The target is a 4Fe-4S binding protein from Methanobrevibacter.

Target sequence: MLRILVDEDKCIACGNCAEICPKSAKIWEITNVARILDLRYCHVCTLCAMECPTNCIKILRPGEDE

Starting binder: SRRRRIIIALGNNMIKVAKESGQDAKDLIDANQKIVNSVKAGEDNLKKFVKIFRKLAKNADGYPEQLKMMIDALIEVLQQ

The two are predicted to dock like this:
């Protein structure tokens, strides 16, 4: 199954992933770190990972290694 | 607006992905430039670009999966 991993040590909670995500309200919650809510709505466009200033987001498709 | 920012970010990053994967990005660059010009001109109707990207998606044989998914996401956002 699709997984999106956030490295909490690198995350600065800037909110950029949520800001740029087309489905933000369903996928992302920003508190002291970025957190995944529901991936059923995810297009897997990878924009969140590409726009993360600390490169803390990793997108893993089914069967992929961490 | 946030929608317009998402559209611009998707377009720019699609071109980056295409170039990094060794794909010919000419059609993507041309299509993206049309969107950028429309946004700069303050045009309201961005739905008119949907046909261009649907054609690109149909002819996307050989594109990495990441790029195909970005094109699909852009089509959805353009229709909003």
């Amino acid at each position: 199954m699709l997984r999106i991993l956030v490295d909490e040590d690198k995350c600065i909670a800037c909110g950029n992933c949520a800001e740029i995500c087309p489905k933000s309200a369903k996928i992302w919650e920003i508190t002291n770190v970025a957190r995944i809510l529901d991936l059923r709505y995810c297009h897997v466009c990878t924009l969140c990972a590409m726009e993360c200033p600390t490169n803390c987001i990793k997108i893993l498709r089914p069967g992929e290694d961490e | 607006s946030r929608r317009r920012r998402i559209i611009i970010a998707l377009g720019n990053n699609m071109i980056k992905v295409a170039k990094e994967s060794g794909q010919d990005a000419k059609d993507l660059i041309d299509a993206n430039q049309k969107i950028v010009n429309s946004v700069k001109a303050g045009e309201d109707n961005l739905k008119k670009f949907v046909k261009i990207f649907r054609k690109l998606a149909k002819n996307a044989d050989g594109y990495p999966e990441q790029l195909k998914m970005m094109i699909d996401a852009l089509i959805e956002v353009l229709q909003q």

All structures and binding outcomes here are predictions from modeled complexes, not measurements.

## Round 1

Should the binder edits L to K at position 10, Q to A at 66 and V to Y at 77 be avoided? In the baseline, the starting design, L10 rests against the target's C45 and L47, Q66 hydrogen-bonds to its T46, and V77 touches its P22.

Result: Yes, predicted binding drops sharply, and the model cannot place the binder reliably. A charge on a nonpolar patch, a lost hydrogen bond and added bulk could each contribute.

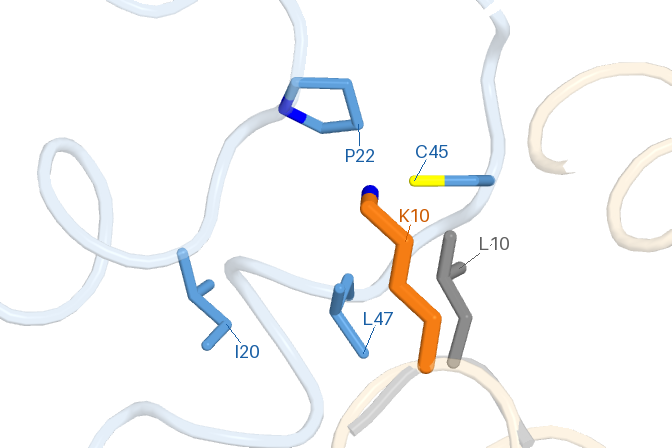
L to K at binder position 10, overlaid on the baseline pose near target I20, P22, C45 and L47, with the old side chain gray, the new orange and the target blue. Throughout, dashed lines are the polar contacts of just the one model drawn; the discussion ignores those that don't recur across predictions.

## Round 2

How do N to S at position 13, V to I at 17 and E to D at 65 change affinity? N13 contacts the target's L47 and M50 and hydrogen-bonds to its E51. V17 meets target M50, and E65 grazes target R61.

Result: They probably lower it, leaving the pose uncertain. Serine may be too short to replace asparagine's contacts.

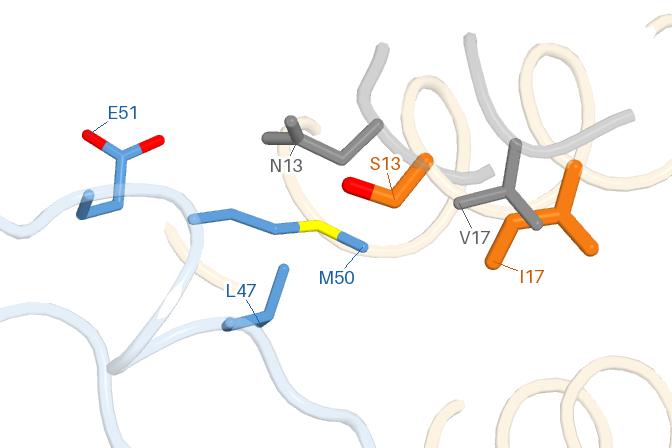
N to S at binder position 13 and V to I at 17, beside target L47, M50 and E51.

## Round 3

With R to E at position 2, E to D at 65 and E to R at 76, does the binder hold on differently? R2 hydrogen-bonds to the target's backbone at A18, E19 and C21. E65 brushes target R61, while E76 binds target H43 and forms a salt bridge with target K23.

Result: Yes, its predicted hold is far weaker, with no dependable pose. The two charge reversals likely set like charges against target E19 and K23.

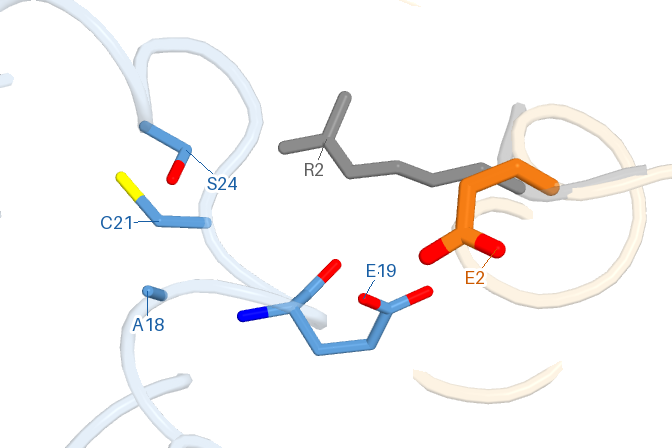
R to E at binder position 2, overlaid on the baseline pose near target A18, E19, C21 and S24.

## Round 4

Should we avoid V to I at position 17, N to D at 37 and A to L at 73? V17 touches the target's M50, N37 has no lasting target contact, and A73, on helix 4, reaches only target H43.

Result: No, predicted binding rises greatly, and this becomes the baseline. L73 now nestles among target P22, K23, H43 and C45, while I17 and D37 make no stable contact. Leucine plausibly fills space that alanine leaves empty, though no edit is tested alone.

Helix 1 contacts shift too. R5 trades its salt bridge with target E19 for one with E51, and N13 gains hydrogen bonds to target T46 and the C45 backbone. R2 loses its bond to target A18, and A9 leaves target I20.

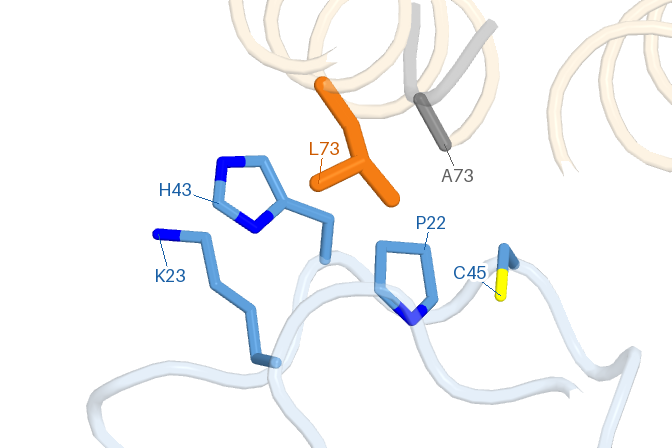
A to L at binder position 73, among target P22, K23, H43 and C45.

## Round 5

What do R to Q at position 5, I to L at 6 and L to Y at 73 do to affinity? R5 pairs with the target's E51 and touches its I20, I6 lies on its I20 and P22, and L73 sits between its P22 and H43.

Result: They probably lower it greatly, and no clear pose emerges. Glutamine cannot form the salt bridge, and tyrosine may overfill leucine's space.

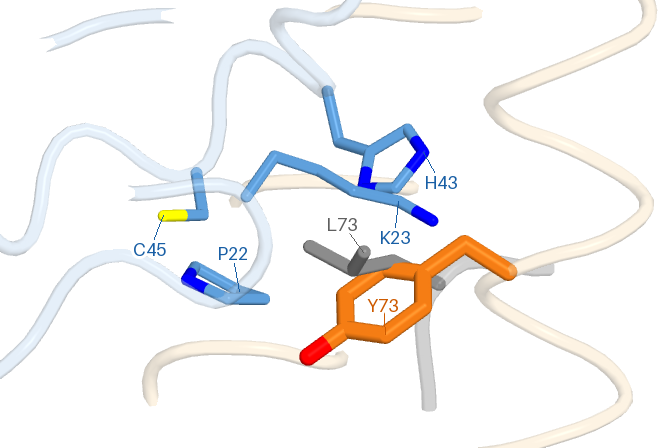
L to Y at binder position 73, with target P22, K23, H43 and C45.

## Round 6

Does the grip change with R to V at position 2, I to K at 6 and E to D at 76? R2 binds the target's E19 side chain and its backbone at E19 and C21. I6 covers target I20 and P22, and E76 pairs with target K23.

Result: Yes, the modeled grip is much weaker and the placement unreliable. Valine's side chain cannot donate hydrogen bonds, lysine likely suits the nonpolar patch poorly, and aspartate may fall short of target K23.

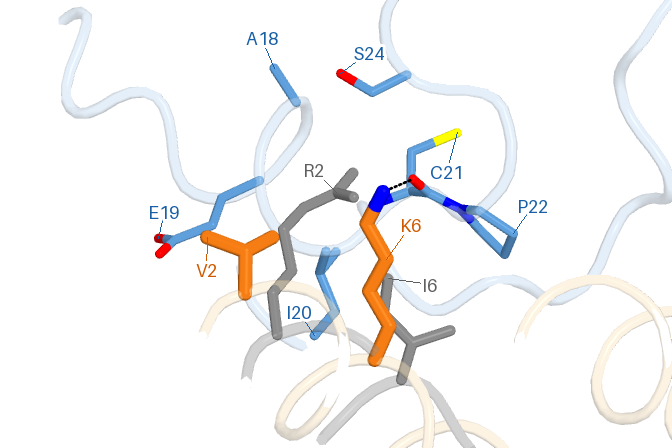
I to K at binder position 6 and R to V at 2, near target A18, E19, I20, C21, P22 and S24.

## Round 7

Should N to D at position 13, Q to F at 66 and V to L at 77 be avoided? N13 hydrogen-bonds to the target's T46 and C45 backbone, Q66 to its R61 and V44 backbone, and V77 touches its P22.

Result: Yes, computed binding falls steeply, without a settled pose. Both amides give way to side chains that cannot donate hydrogen bonds, a possible cause.

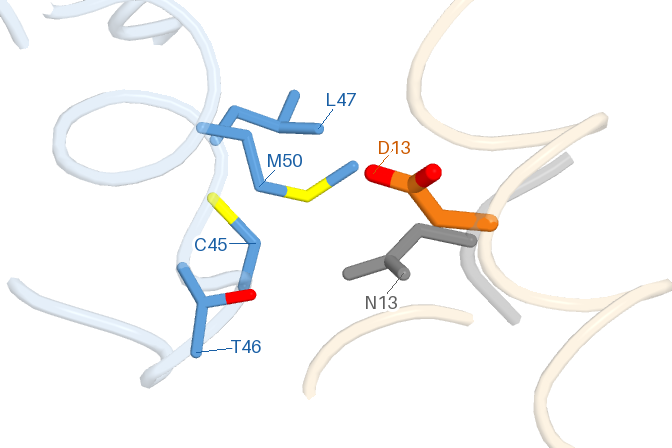
N to D at binder position 13, overlaid on the baseline pose near target C45, T46, L47 and M50.

## Round 8

How does affinity respond to R to K at position 5, I to K at 6 and L to F at 73? R5 pairs with the target's E51, while I6 and L73 both rest on its P22.

Result: It probably falls a long way, and the pose is unresolved. Lysine at 6 charges a nonpolar contact, and phenylalanine's rigid ring may fit poorly at 73.

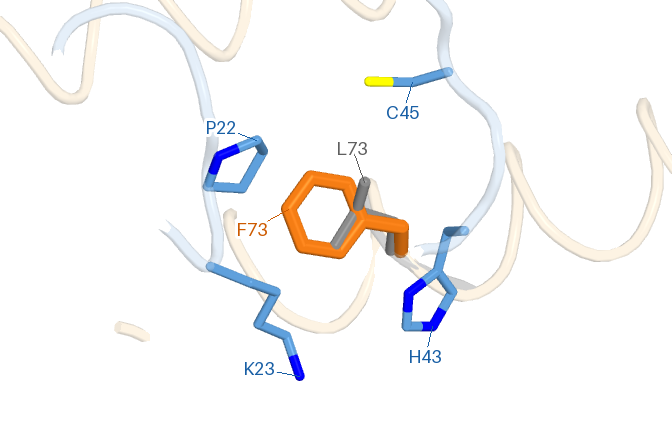
L to F at binder position 73, overlaid on the baseline pose near target P22, K23, H43 and C45.

## Round 9

If we swap in L to F at position 10, M to R at 69 and E to N at 76, does the hold change? L10 touches the target's L47, M69 lies along its H43 and V44, and E76 pairs with its K23.

Result: Yes, the binder is predicted to lose much of its hold, with no trustworthy placement. Asparagine gives up the charge pair, and the larger residues may disrupt packing.

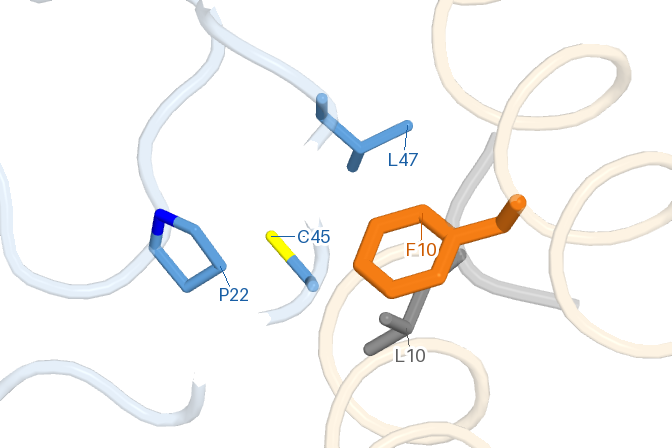
L to F at binder position 10, near target P22, C45 and L47.

## Round 10

Should we steer clear of L to F at position 10, Q to E at 66 and M to R at 69? L10 meets the target's L47, Q66 bonds to its R61 and V44 backbone, and M69 covers its H43 and V44.

Result: Yes, expected binding plunges and the pose is doubtful. This happens with E76 intact, casting suspicion on the edits at 10 and 69 shared with round 9, although the edit at 66 could also matter.

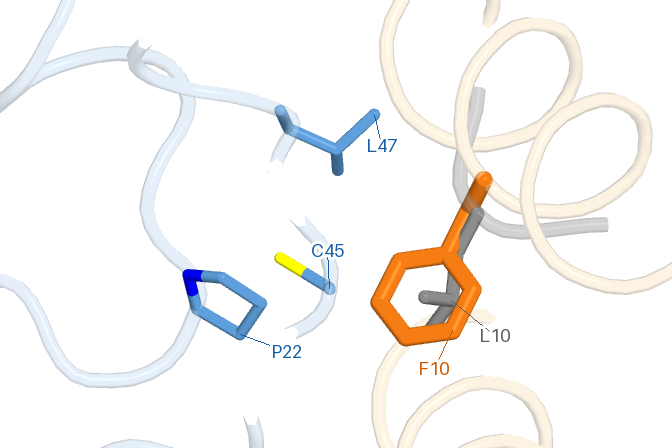
L to F at binder position 10, with target P22, C45 and L47.

## Round 11

How do R to K at position 2, I to Y at 6 and E to F at 76 affect affinity? R2 bonds to the target's E19 and C21, I6 touches its I20 and P22, and E76 pairs with its K23.

Result: They probably reduce it sharply, and the binder finds no definite position. The rings may crowd the interface, and the salt bridge at 76 cannot form.

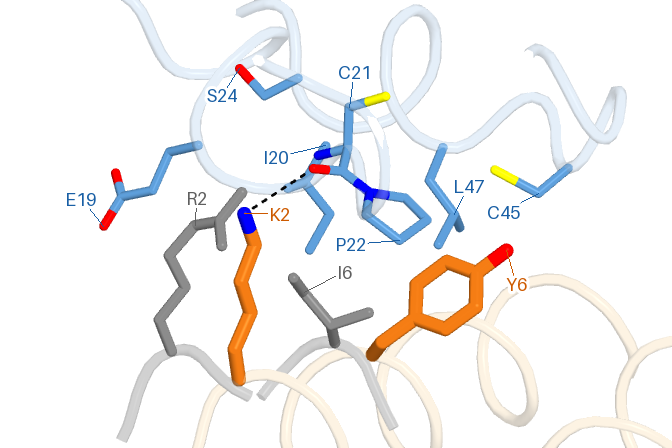
I to Y at binder position 6 and R to K at 2, near target E19, I20, C21, P22, S24, C45 and L47.

## Round 12

Does the binder hold differently with R to K at position 2, N to D at 13 and L to I at 73? R2 and N13 both bond to the target's backbone, and L73 contacts its P22, K23, H43 and C45.

Result: Yes, its predicted hold is far poorer and its pose uncertain. These similar-looking replacements alter hydrogen bonding, charge or branching, so precise geometry may matter.

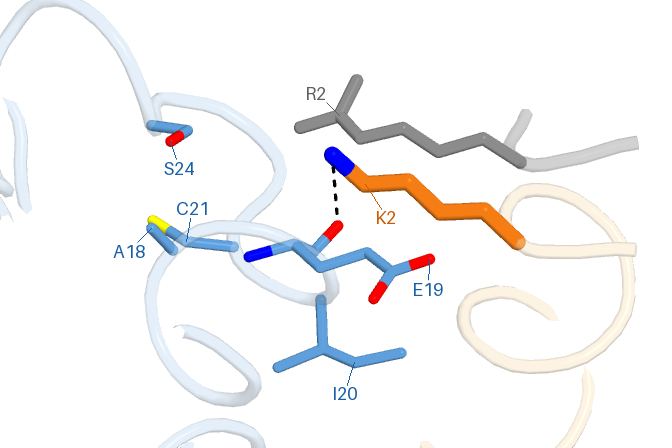
R to K at binder position 2, near target A18, E19, I20, C21 and S24.

## Round 13

Should R to L at position 2, L to H at 10 and E to Y at 76 be avoided? R2 and E76 form salt bridges with the target's E19 and K23 respectively, and L10 rests on its L47.

Result: Yes, modeled binding drops heavily, with no convincing pose. Removing both charge pairs and making a nonpolar contact polar are plausible causes.

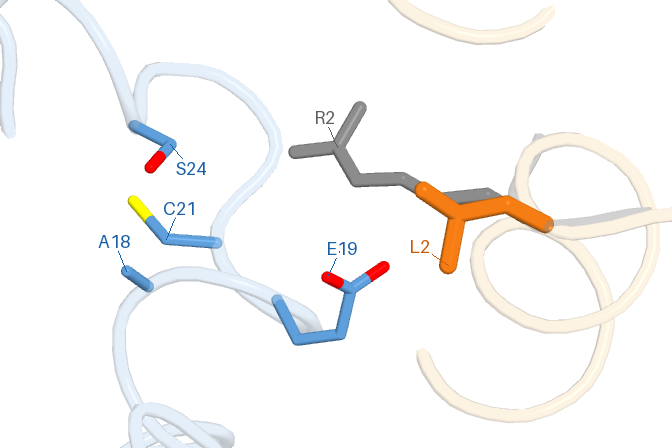
R to L at binder position 2, overlaid on the baseline pose near target A18, E19, C21 and S24.

## Round 14

How do I to L at position 35, K to E at 48 and D to P at 72 change affinity? I35 and K48, on helices 2 and 3, have no lasting target contact, and D72 just skims the target's H43.

Result: They probably raise it, and this becomes the baseline. L35 and E48 still make no stable contact, and P72 only skims target H43. M69's backbone gains a hydrogen bond to that histidine, while Q66 stops packing against target V44. Proline may reshape helix 4 locally, but the contacts do not clearly explain the gain.

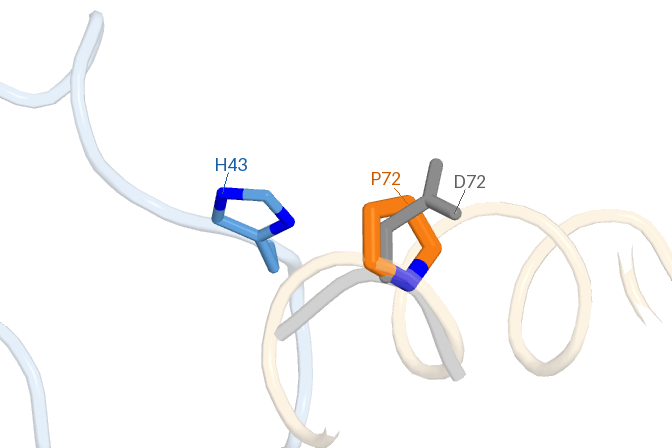
D to P at binder position 72, beside target H43.

## Round 15

With I to F at position 6, A to R at 9 and M to E at 70, is the grip any different? I6 touches the target's I20 and P22, A9 its L47, and M70 its C45.

Result: Yes, it is predicted to loosen greatly, leaving no reliable pose. Two charges and a bulky ring likely clash with this largely nonpolar surface.

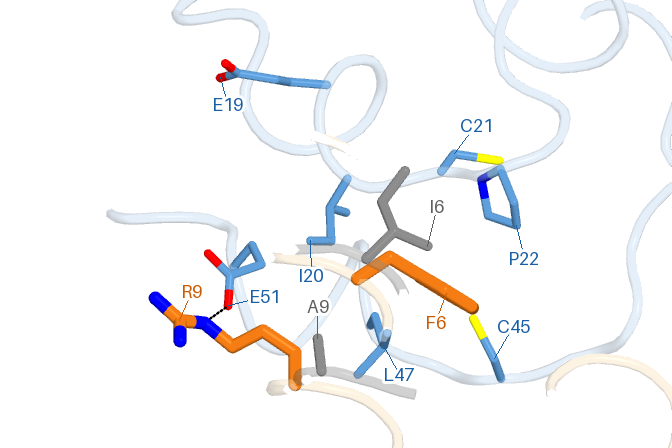
I to F at binder position 6 and A to R at 9, near target E19, I20, C21, P22, C45, L47 and E51.

## Round 16

Should we avoid R to K at position 2, A to V at 9 and Q to E at 66? R2 bonds to the target's backbone at E19 and C21, A9 touches its L47, and Q66 bonds to its R61 and V44 backbone.

Result: Yes, predicted binding falls sharply. K2 merely leans on target E19, and E66 only grazes target R61. V9 adds contact with target I20, but L10 loses target C45. The lost hydrogen bonds likely outweigh any added packing.

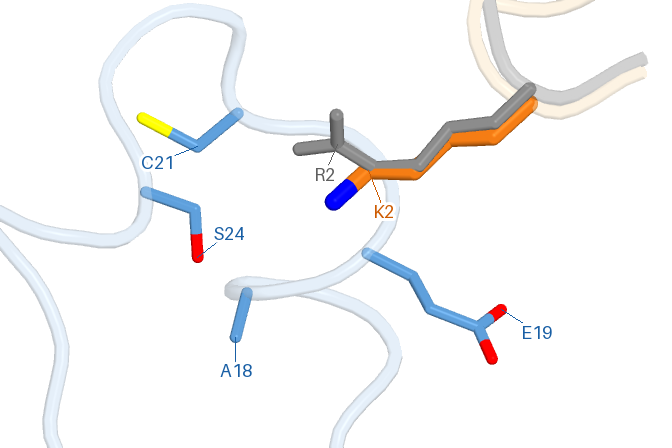
R to K at binder position 2, with target A18, E19, C21 and S24.

## Round 17

What happens to affinity with R to K at position 2, Q to R at 66 and M to R at 69? R2 and Q66 bond to the target's backbone, and M69 lies against its H43 and V44.

Result: It probably drops steeply, and the pose is unsettled. Lysine may again miss arginine's bonds, and target R61 could repel the new arginines.

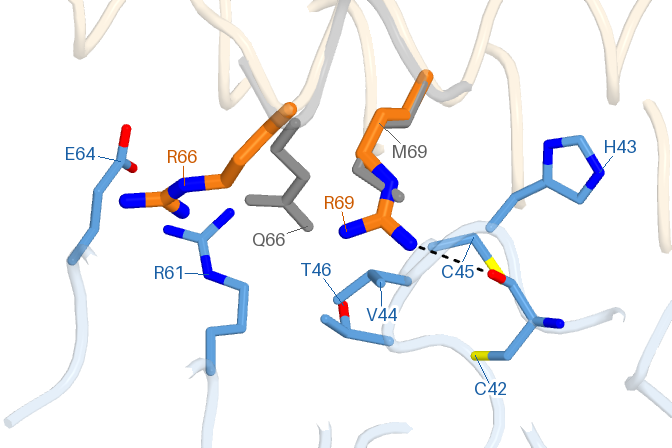
M to R at binder position 69 and Q to R at 66, near target C42, H43, V44, C45, T46, R61 and E64.

## What does this target want?

The best design comes from round 14 and also carries the round 4 edits. It is predicted to bind far better than the start, with a confidently modeled interface.

Final binder: SRRRRIIIALGNNMIKIAKESGQDAKDLIDANQKLVDSVKAGEDNLKEFVKIFRKLAKNADGYPEQLKMMIPLLIEVLQQ

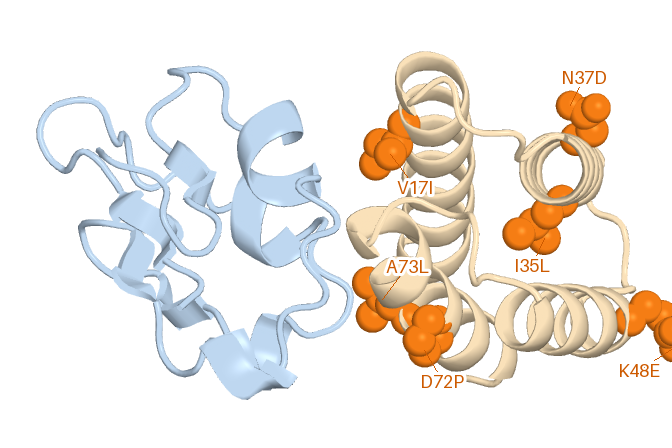
The final complex, with the target pale blue, the binder pale orange and side chains changed from the start as orange spheres.

The predictions favor a nonpolar center on binder helices 1 and 4. I6, A9 and L10 cover target I20, P22, C45 and L47, while M69, M70, L73 and V77 meet target P22, H43, V44 and C45. Leucine is the best-supported choice at 73.

Around that center, they favor arginine at 2 and amides at 13 and 66 for hydrogen bonds to the target's backbone, with R5 and E76 pairing with target E51 and K23.

They disfavor charges or aromatic rings in the center, and reversed charges or lost hydrogen-bond donors at the rim, even lysine for R2. Because every round combines edits, these preferences for individual positions remain inferences.